# Mutations in a minibinder designed against a Flavobacteriia phosphatase-domain protein

Target sequence: MFAVNLLVVADVHGCSRTLKALVRARWNPHDEFLIFVGDLVNKGPKSARVVEYVRELQTEYPYSVFVVRGNHEQMMVDAHDNPVLPEPAFFARFKKDLLKRGISLKKTIEWMHQLPLKWENKYVMVTHAGIALHARDPFIAANLRSVLHNRSALKNVGKLQIFGHVIQMPEIPRFYPAANAWCIDTGCWRGGGLHALRLTRTGEVLEFLREPTHITDL

Starting 66-residue binder: SLEQVLEDAEEDDNFYQNTVAAEDAFYDEVDEAEGDEKKEKELYAKFLDVMKKLGEMKKARKKAAQ

Computed backbone of the complex, before any changes:
């Protein structure tokens, strides 16, 4: 089989129009894996539409579309599965939006809970927030220092890391040389555009892509 | 702090900015907890409560404006 490029997409946060524009124009479904760093939901206006679109992509391309869990997907799972926790407004709104679209809440939460905490090959690792320098258990979902939540210094793990979670200022992807890592989150939901990073399967960066945030996603 | 986010929301009802501020405050407080797991669990529940209350404030203001 042949070189399969990677197209890694930053935090979408409900920016469904911007996401569709990026994917339709720039993703080569026969030559590339499409990989999301997580945080498909909340902050921006169309979380249910984003989830629906990404799941449709997974159905149409079942071996080429990968979604890494973000902290916002985990918060939906926690709010649904732990009724003793306060019900945050973002979960109440998400439930309402799914109902309006005829989408099962239970199946959606199960899908989010089954999302992996990483995607990787020999050369590249994609996590939502990167591996913290001092994390003992970076792949434990409940750990607030895990790859779901990290905002601190990153560990060099012997391969390229790509992550989101923390909006970069200026609004361009940022390389962290000590950790051999790229952060590609530029705050699409606040107008910073949706970034994607195209790589060879061996981790060579081919292209930085930016889709300007569509006005209806603001 | 998470408490300060709620106090500020009483004066400025920009829901989206307030929810961003709440998330930032949550992670600042988690950092200050220095790995204390009991405190971190309490902070997570408090964060979700703040997000609930911000939503309640938004609904209350919208109803009052009608």
């Amino acid at each position: 089989m042949f070189a399969v490029n990677l197209l890694v997409v930053a935090d979408v946060h409900g920016c469904s129009r911007t996401l569709k524009a990026l994917v339709r124009a720039r993703w080569n479904p026969h030559d590339e894996f499409l990989i999301f760093v997580g945080d498909l939901v909340n902050k921006g206006p169309k979380s249910a539409r984003v989830v629906e679109y990404v799941r449709e992509l997974q159905t149409e391309y079942p071996y080429s579309v990968f979604v890494v869990r973000g902290n916002h997907e985990q918060m939906m799972v926690d709010a649904h599965d732990n009724p003793v926790l306060p019900e945050p407004a973002f979960f109440a709104r998400f439930k309402k939006d799914l109902l309006k679209r005829g989408i099962s809440l239970k199946k959606t939460i199960e899908w989010m809970h089954q999302l992996p905490l990483k995607w990787e090959n020999k050369y590249v690792m994609v996590t939502h927030a990167g591996i913290a320098l001092h994390a003992r258990d970076p792949f434990i979902a409940a750990n607030l220092r895990s790859v779901l939540h990290n905002r601190s210094a990153l560990k060099n793990v012997g391969k390229l890391q790509i992550f989101g979670h923390v909006i970069q200022m200026p609004e361009i992807p940022r390389f962290y040389p000590a950790a051999n890592a790229w952060c590609i989150d530029t705050g699409c939901w606040r107008g910073g555009g949706l970034h994607a990073l195209r790589l060879t399967r061996t981790g060579e960066v081919l292209e930085f892509l930016r889709e300007p945030t569509h006005i209806t996603d603001l | 702090s998470l408490e300060q986010v709620l106090e500020d929301a009483e004066e400025d009802d920009n829901f989206y900015q307030n929810t961003v501020a709440a998330e930032d405050a949550f992670y600042d407080e988690v950092d200050e907890a220095e790995g204390d797991e009991k405190k971190e669990k309490e902070l997570y529940a408090k964060f979700l409560d703040v997000m609930k209350k911000l939503g309640e404030m938004k609904k209350a203001r919208k109803k009052a404006a009608q």

The target was a serine/threonine-specific protein phosphatase domain-containing protein from Flavobacteriia, possibly represented by just one domain. Its site combined helical residues, including Asn71, His72, Met75, Asp78, Ala89, Phe90 and Arg93, with loop residues, including Lys43, Leu85 to Pro88, Leu144, Arg145, His149, Arg151, His165 and Trp189. The binder faced it with its second and third helices.

All structures and binding effects came from computer models, and none was measured. Mutations always refer to binder residues.

## Round 1: Lys52→Gly

Lys52, in helix 3, packed against target Glu87. Relative to the starting design, glycine was predicted to weaken the interaction. Gly52 only grazed the target's Pro86–Pro88 loop, and binder Leu48 and Asp49 lost contacts with Leu85 or Pro86, although new contacts appeared elsewhere. Removing the side chain and making the helix more flexible probably loosened this edge. The starting design was kept.

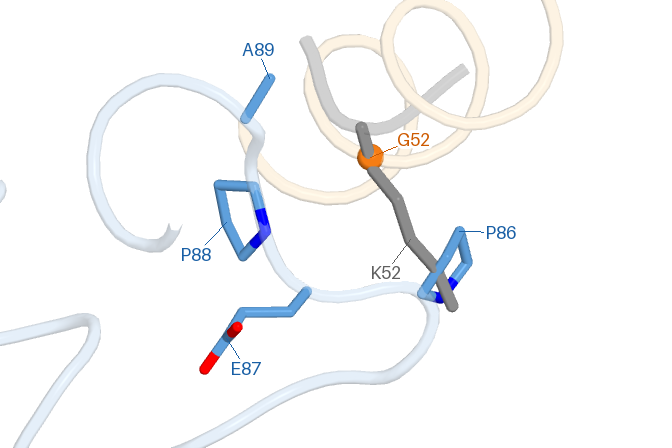
Lys52→Gly beside target Pro86, Glu87, Pro88 and Ala89, with the old side chain gray, the new one orange and target residues blue. In every panel, a dashed line is a polar contact in that particular model; only those that persist from model to model count as bonds in the text.

## Round 2: Phe15→Ile/Tyr27→Phe

In helix 2, Phe15 rested on target Ala89, while Tyr27 hydrogen-bonded to target Asn71 and His149 and packed against His149, Arg151 and His165. The pair's predicted effect on binding was strongly unfavorable, and it was dropped. No reliable binding arrangement emerged. Phenylalanine lacks tyrosine's hydrogen-bonding hydroxyl, a plausible cause, but Ile15 may also have contributed.

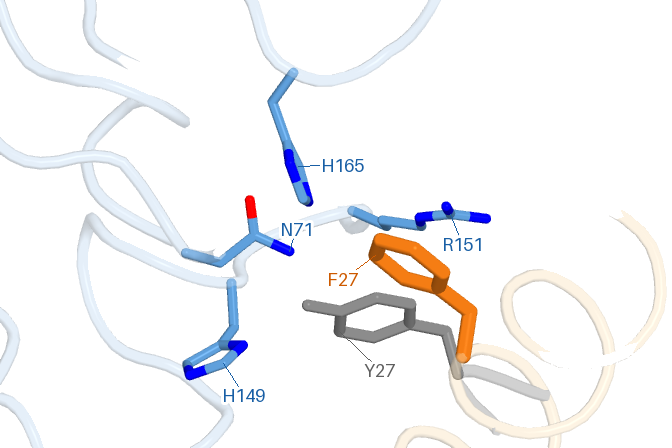
Tyr27→Phe, overlaid on the earlier pose, with target Asn71, His149, Arg151 and His165.

## Round 3: Asp31→Lys

Asp31, in helix 2, only brushed target Arg145. Computed against the starting design, lysine was positive for binding, and this variant became the best design so far. Lys31 made no lasting target contact, while binder Phe15 lost its packing on Ala89 and Val30 its backbone hydrogen bond to Arg145. The contacts did not explain the gain.

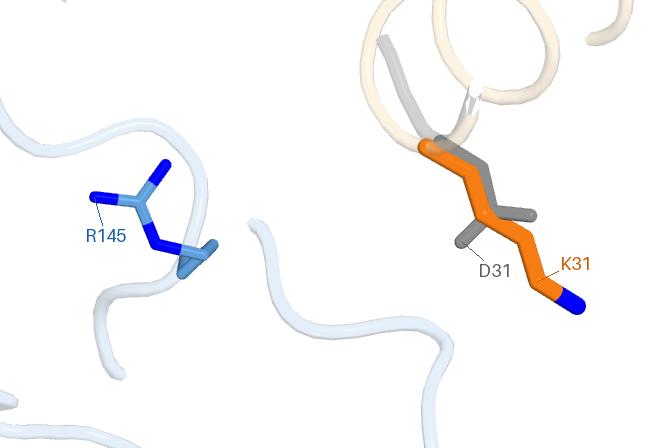
Asp31→Lys near target Arg145.

## Round 4: Glu23→Tyr

Glu23, in helix 2, formed a salt bridge with target Lys43 and hydrogen bonds with Asn71 and His72. Relative to the best design so far, tyrosine made the predicted interaction much weaker, so Glu23 stayed. The variant could not be placed on the target with confidence. A bulky neutral ring probably could not replace a carboxylate serving several polar partners.

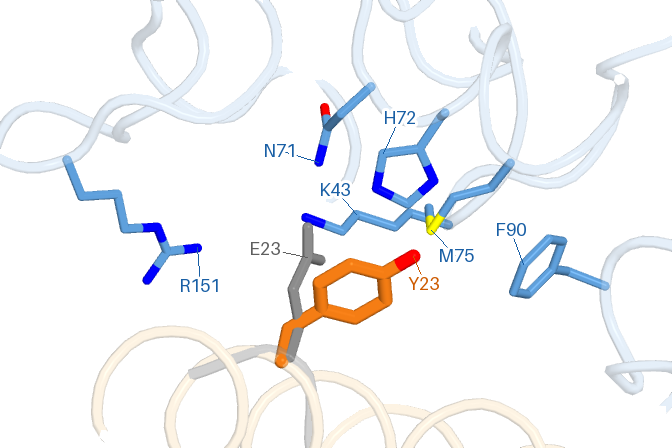
Glu23→Tyr, overlaid on the earlier pose, with target Lys43, Asn71, His72, Met75, Phe90 and Arg151.

## Round 5: Glu23→Ala

The same glutamate, with its links to target Lys43, Asn71 and His72, was shortened to alanine. The modelled effect on binding was highly unfavorable, and the mutation was discarded. Again no dependable pose was found. Since small and large replacements fared alike, loss of the carboxylate was a likelier explanation than crowding alone.

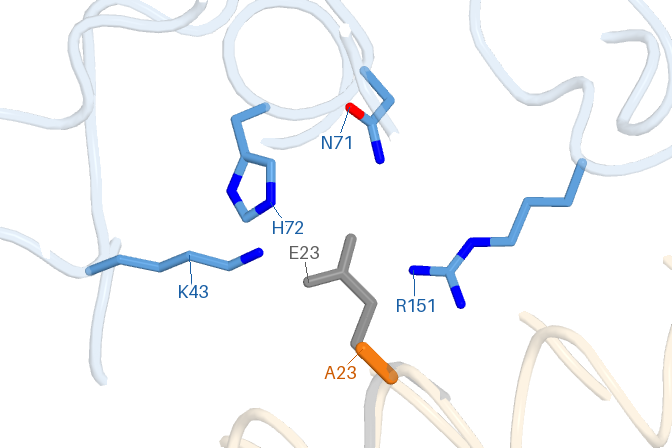
Glu23→Ala, overlaid on the earlier pose, with target Lys43, Asn71, His72 and Arg151.

## Round 6: Glu40→Asp/Lys58→Glu

In helix 3, Glu40 packed on target Leu144 and formed a salt bridge with Arg145. Lys58 had no steady partner, though it had started out near the like-charged target Arg93. The computed outcome was positive for binding, and both mutations joined Lys31 in the best design so far.

Asp40 preserved both contacts, and Glu58 formed a salt bridge with Arg93. The Phe15 and Val30 contacts lost in round 3 returned. The new charge pairing was a plausible source of the gain, but neither mutation was tested alone.

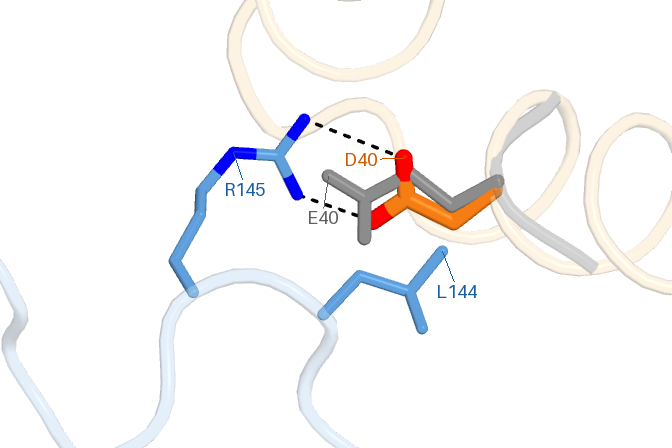
Glu40→Asp with target Leu144 and Arg145.

## Round 7: Phe15→Trp

Phe15 now packed against target Ala89 and Arg93. Tryptophan was predicted to bind far more weakly than the best design so far and was not retained. Trp15 touched the same partners, but binder Tyr16 lost a hydrogen bond to Arg93 and Leu48 lost contact with Leu85 and Pro86. Despite new packing by Tyr16 and Lys52, the larger ring may have shifted the binder into a poorer fit.

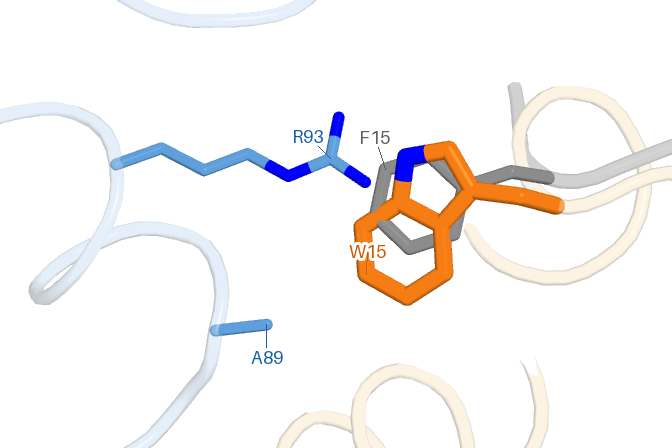
Phe15→Trp with target Ala89 and Arg93.

## Round 8: Phe15→Leu/Asp24→Ser

Phe15 lay against target Ala89 and Arg93, and Asp24, also in helix 2, formed a salt bridge with target Arg151. The predicted effect was very unfavorable, and both original residues stayed. Leu15 scarcely reached its partners, Ser24 held no stable contact, and binder Tyr16 lost its bond to Arg93. Reduced packing and the missing charge pair could each have contributed.

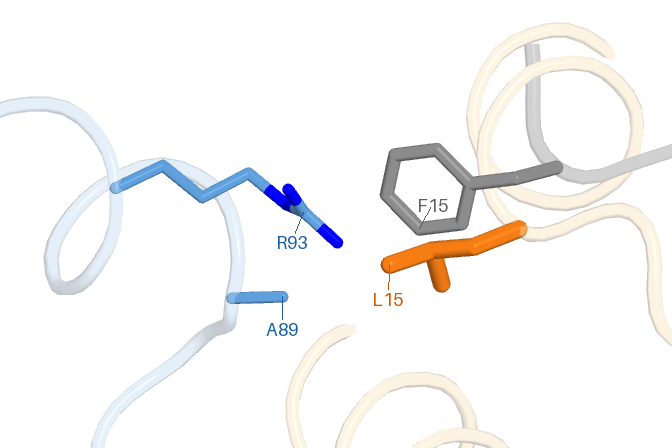
Phe15→Leu with target Ala89 and Arg93.

## Round 9: Phe15→Asp/Glu23→Asn

These mutations replaced the ring on target Ala89 and Arg93 and the carboxylate at target Lys43, Asn71 and His72. Against the best design so far, the computed outcome was sharply negative for binding, and the pair was set aside. Its pose was uncertain. Asparagine is shorter than glutamate and uncharged, and aspartate offers little nonpolar surface, so either change could have been responsible.

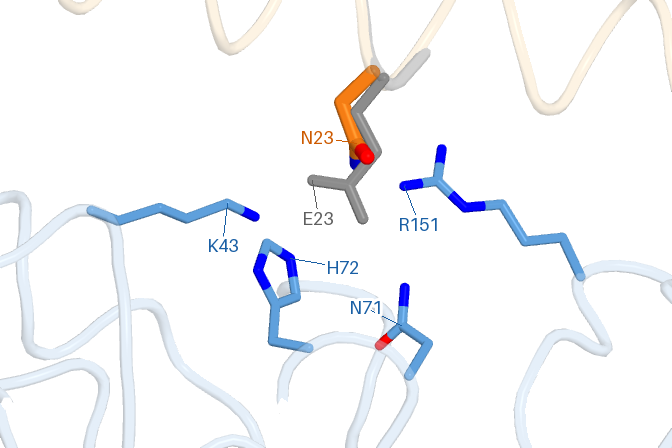
Glu23→Asn, overlaid on the earlier pose, with target Lys43, Asn71, His72 and Arg151.

## Round 10: Tyr27→Gln/Glu58→Leu

Tyr27 sat among target Asn71, His149, Arg151 and His165, while Glu58 paired with target Arg93. The predicted interaction became much weaker, and neither mutation was kept. The model gave no trustworthy placement. Glutamine can hydrogen-bond but lacks tyrosine's flat ring, and leucine cannot form a salt bridge. Their effects could not be separated.

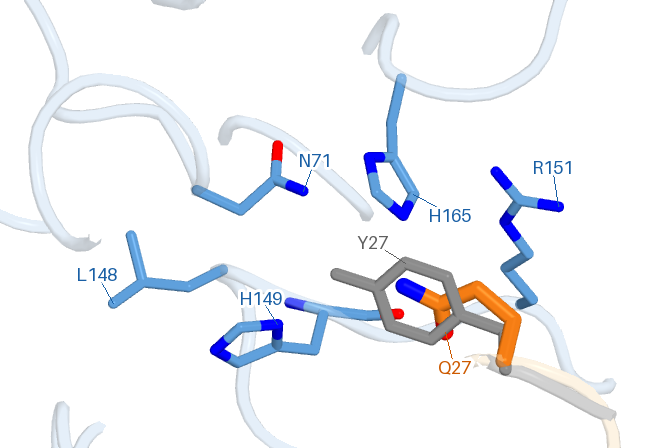
Tyr27→Gln, overlaid on the earlier pose, with target Asn71, Leu148, His149, Arg151 and His165.

## Round 11: Ala45→Arg

Ala45, in helix 3, lightly touched target Leu85 and Pro86. Arginine had an unfavorable predicted effect on binding, so alanine remained. Arg45 found no steady partner, and although binder Leu48 gained contact with target Phe90, the Glu58–Arg93 salt bridge disappeared. A long, charged side chain may have suited this nonpolar edge poorly.

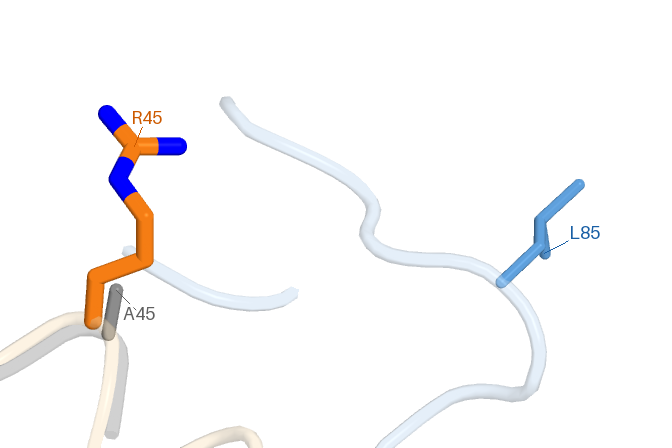
Ala45→Arg near target Leu85.

## Round 12: Asp40→Phe/Asp49→Trp

Asp40 contacted target Leu144 and Arg145, and Asp49, further along helix 3, packed on target Pro86. The computed result for binding was strongly negative, and the pair was rejected.

Phe40 packed on target Asn143, Leu144 and His149 but gave up the salt bridge, while Trp49 made no consistent contact. Binder Glu37 gained contacts, whereas Phe26, Val30 and Leu48 each lost one. The added packing apparently did not offset these losses.

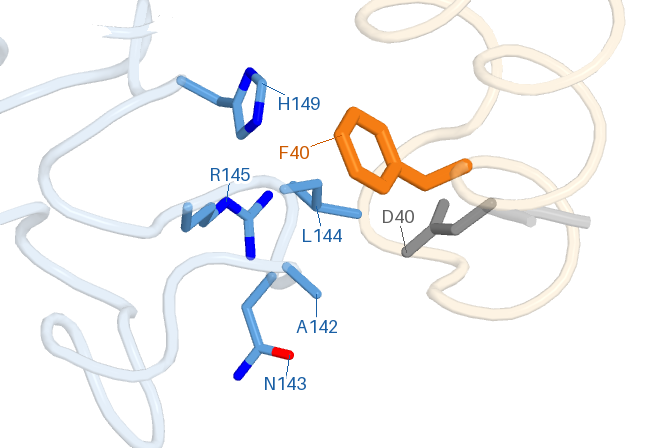
Asp40→Phe with target Ala142, Asn143, Leu144, Arg145 and His149.

## Round 13: Tyr16→Leu/Glu34→Gly

Tyr16, in helix 2, packed on target Lys43 and hydrogen-bonded to Arg93. Glu34, in the loop between helices 2 and 3, only skimmed target Arg145. Together the mutations strengthened the predicted interaction, and both entered the best design so far.

Leu16 gave up the hydrogen bond but packed on both Lys43 and Trp189 of the target, while Gly34 remained peripheral. Better nonpolar packing, an easier loop turn, or both may have helped.

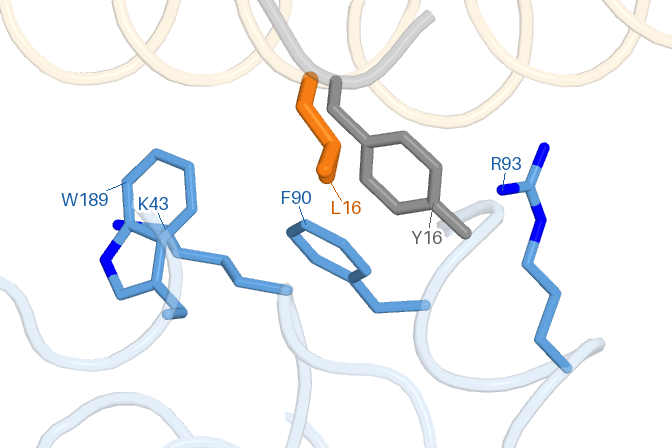
Tyr16→Leu with target Lys43, Phe90, Arg93 and Trp189.

## Round 14: Met51→Gln

Met51, in helix 3, packed against target Pro88 and Phe90. The modelled effect of glutamine on binding was markedly unfavorable, and methionine was kept. Gln51 retained only Phe90, and binder Phe15 and Thr19 lost contact with that ring, though a few contacts formed elsewhere. A polar amide probably disrupted this hydrophobic cluster.

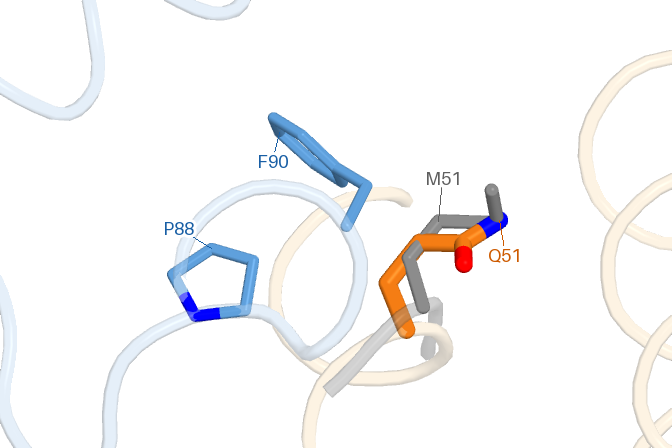
Met51→Gln with target Pro88 and Phe90.

## Round 15: Leu16→Tyr/Asp40→Asn

Leu16 packed on target Lys43 and Trp189, and Asp40 on target Leu144, with a salt bridge to Arg145. Compared with the best design so far, the computed outcome was heavily negative for binding, and the pair was not adopted. No convincing pose resulted. Earlier designs had accommodated Tyr16, which cast suspicion on the lost charge at position 40, although Asn40 was never tested alone.

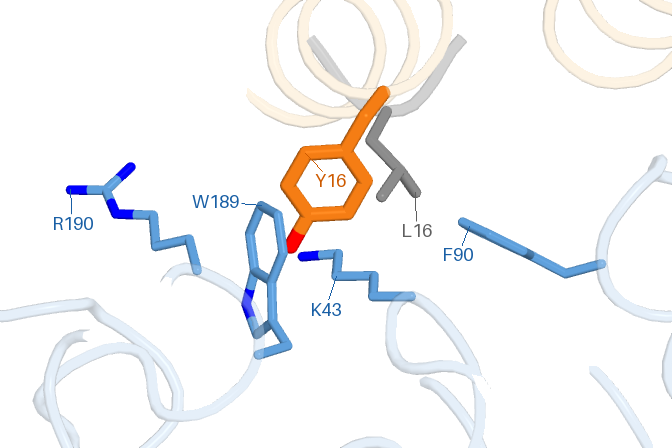
Leu16→Tyr, overlaid on the earlier pose, with target Lys43, Phe90, Trp189 and Arg190.

## The best design

The best design overall came from round 13 and carried Tyr16→Leu/Asp31→Lys/Glu34→Gly/Glu40→Asp/Lys58→Glu. It was predicted to bind far better than the starting design, with a confidently modelled interface.

Final sequence: SLEQVLEDAEEDDNFLQNTVAAEDAFYDEVKEAGGDEKKDKELYAKFLDVMKKLGEMEKARKKAAQ

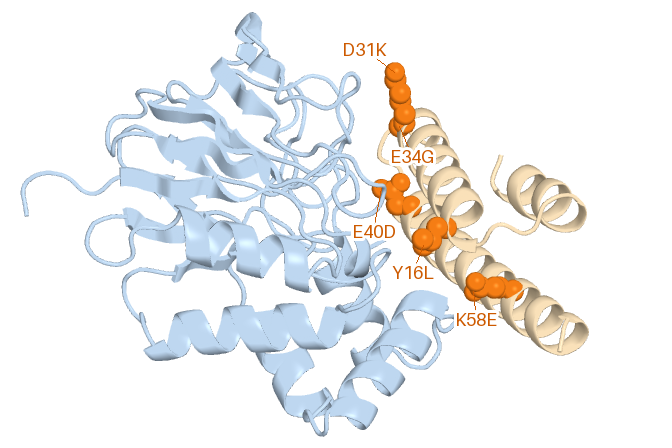
The final complex, with the target pale blue, the binder pale orange and side chains that differ from the start shown as orange spheres.

## What the target favored

The predictions favored acidic binder residues facing the target's basic ones. The clearest case was Glu23, paired with target Lys43 and hydrogen-bonded to His72. Asp24 with Arg151, Asp40 with Arg145 and Glu58 with Arg93 fitted the same pattern, as did a preference for tyrosine's ring and hydroxyl at position 27, beside target Asn71 and His149. These four positions, however, were changed only in pairs of mutations.

On the nonpolar surfaces, the models favored Phe15 and Met51 around target Phe90, and the best design placed Leu16 against target Trp189. Binder Phe26, Val30, Tyr44, Phe47 and Leu48 added packing on target Leu144, Met75 and the Leu85–Pro88 loop, but were never varied.

The predictions argued against removing the acidic groups, enlarging Phe15 to tryptophan, or placing glutamine at position 51, arginine at 45 or glycine at 52.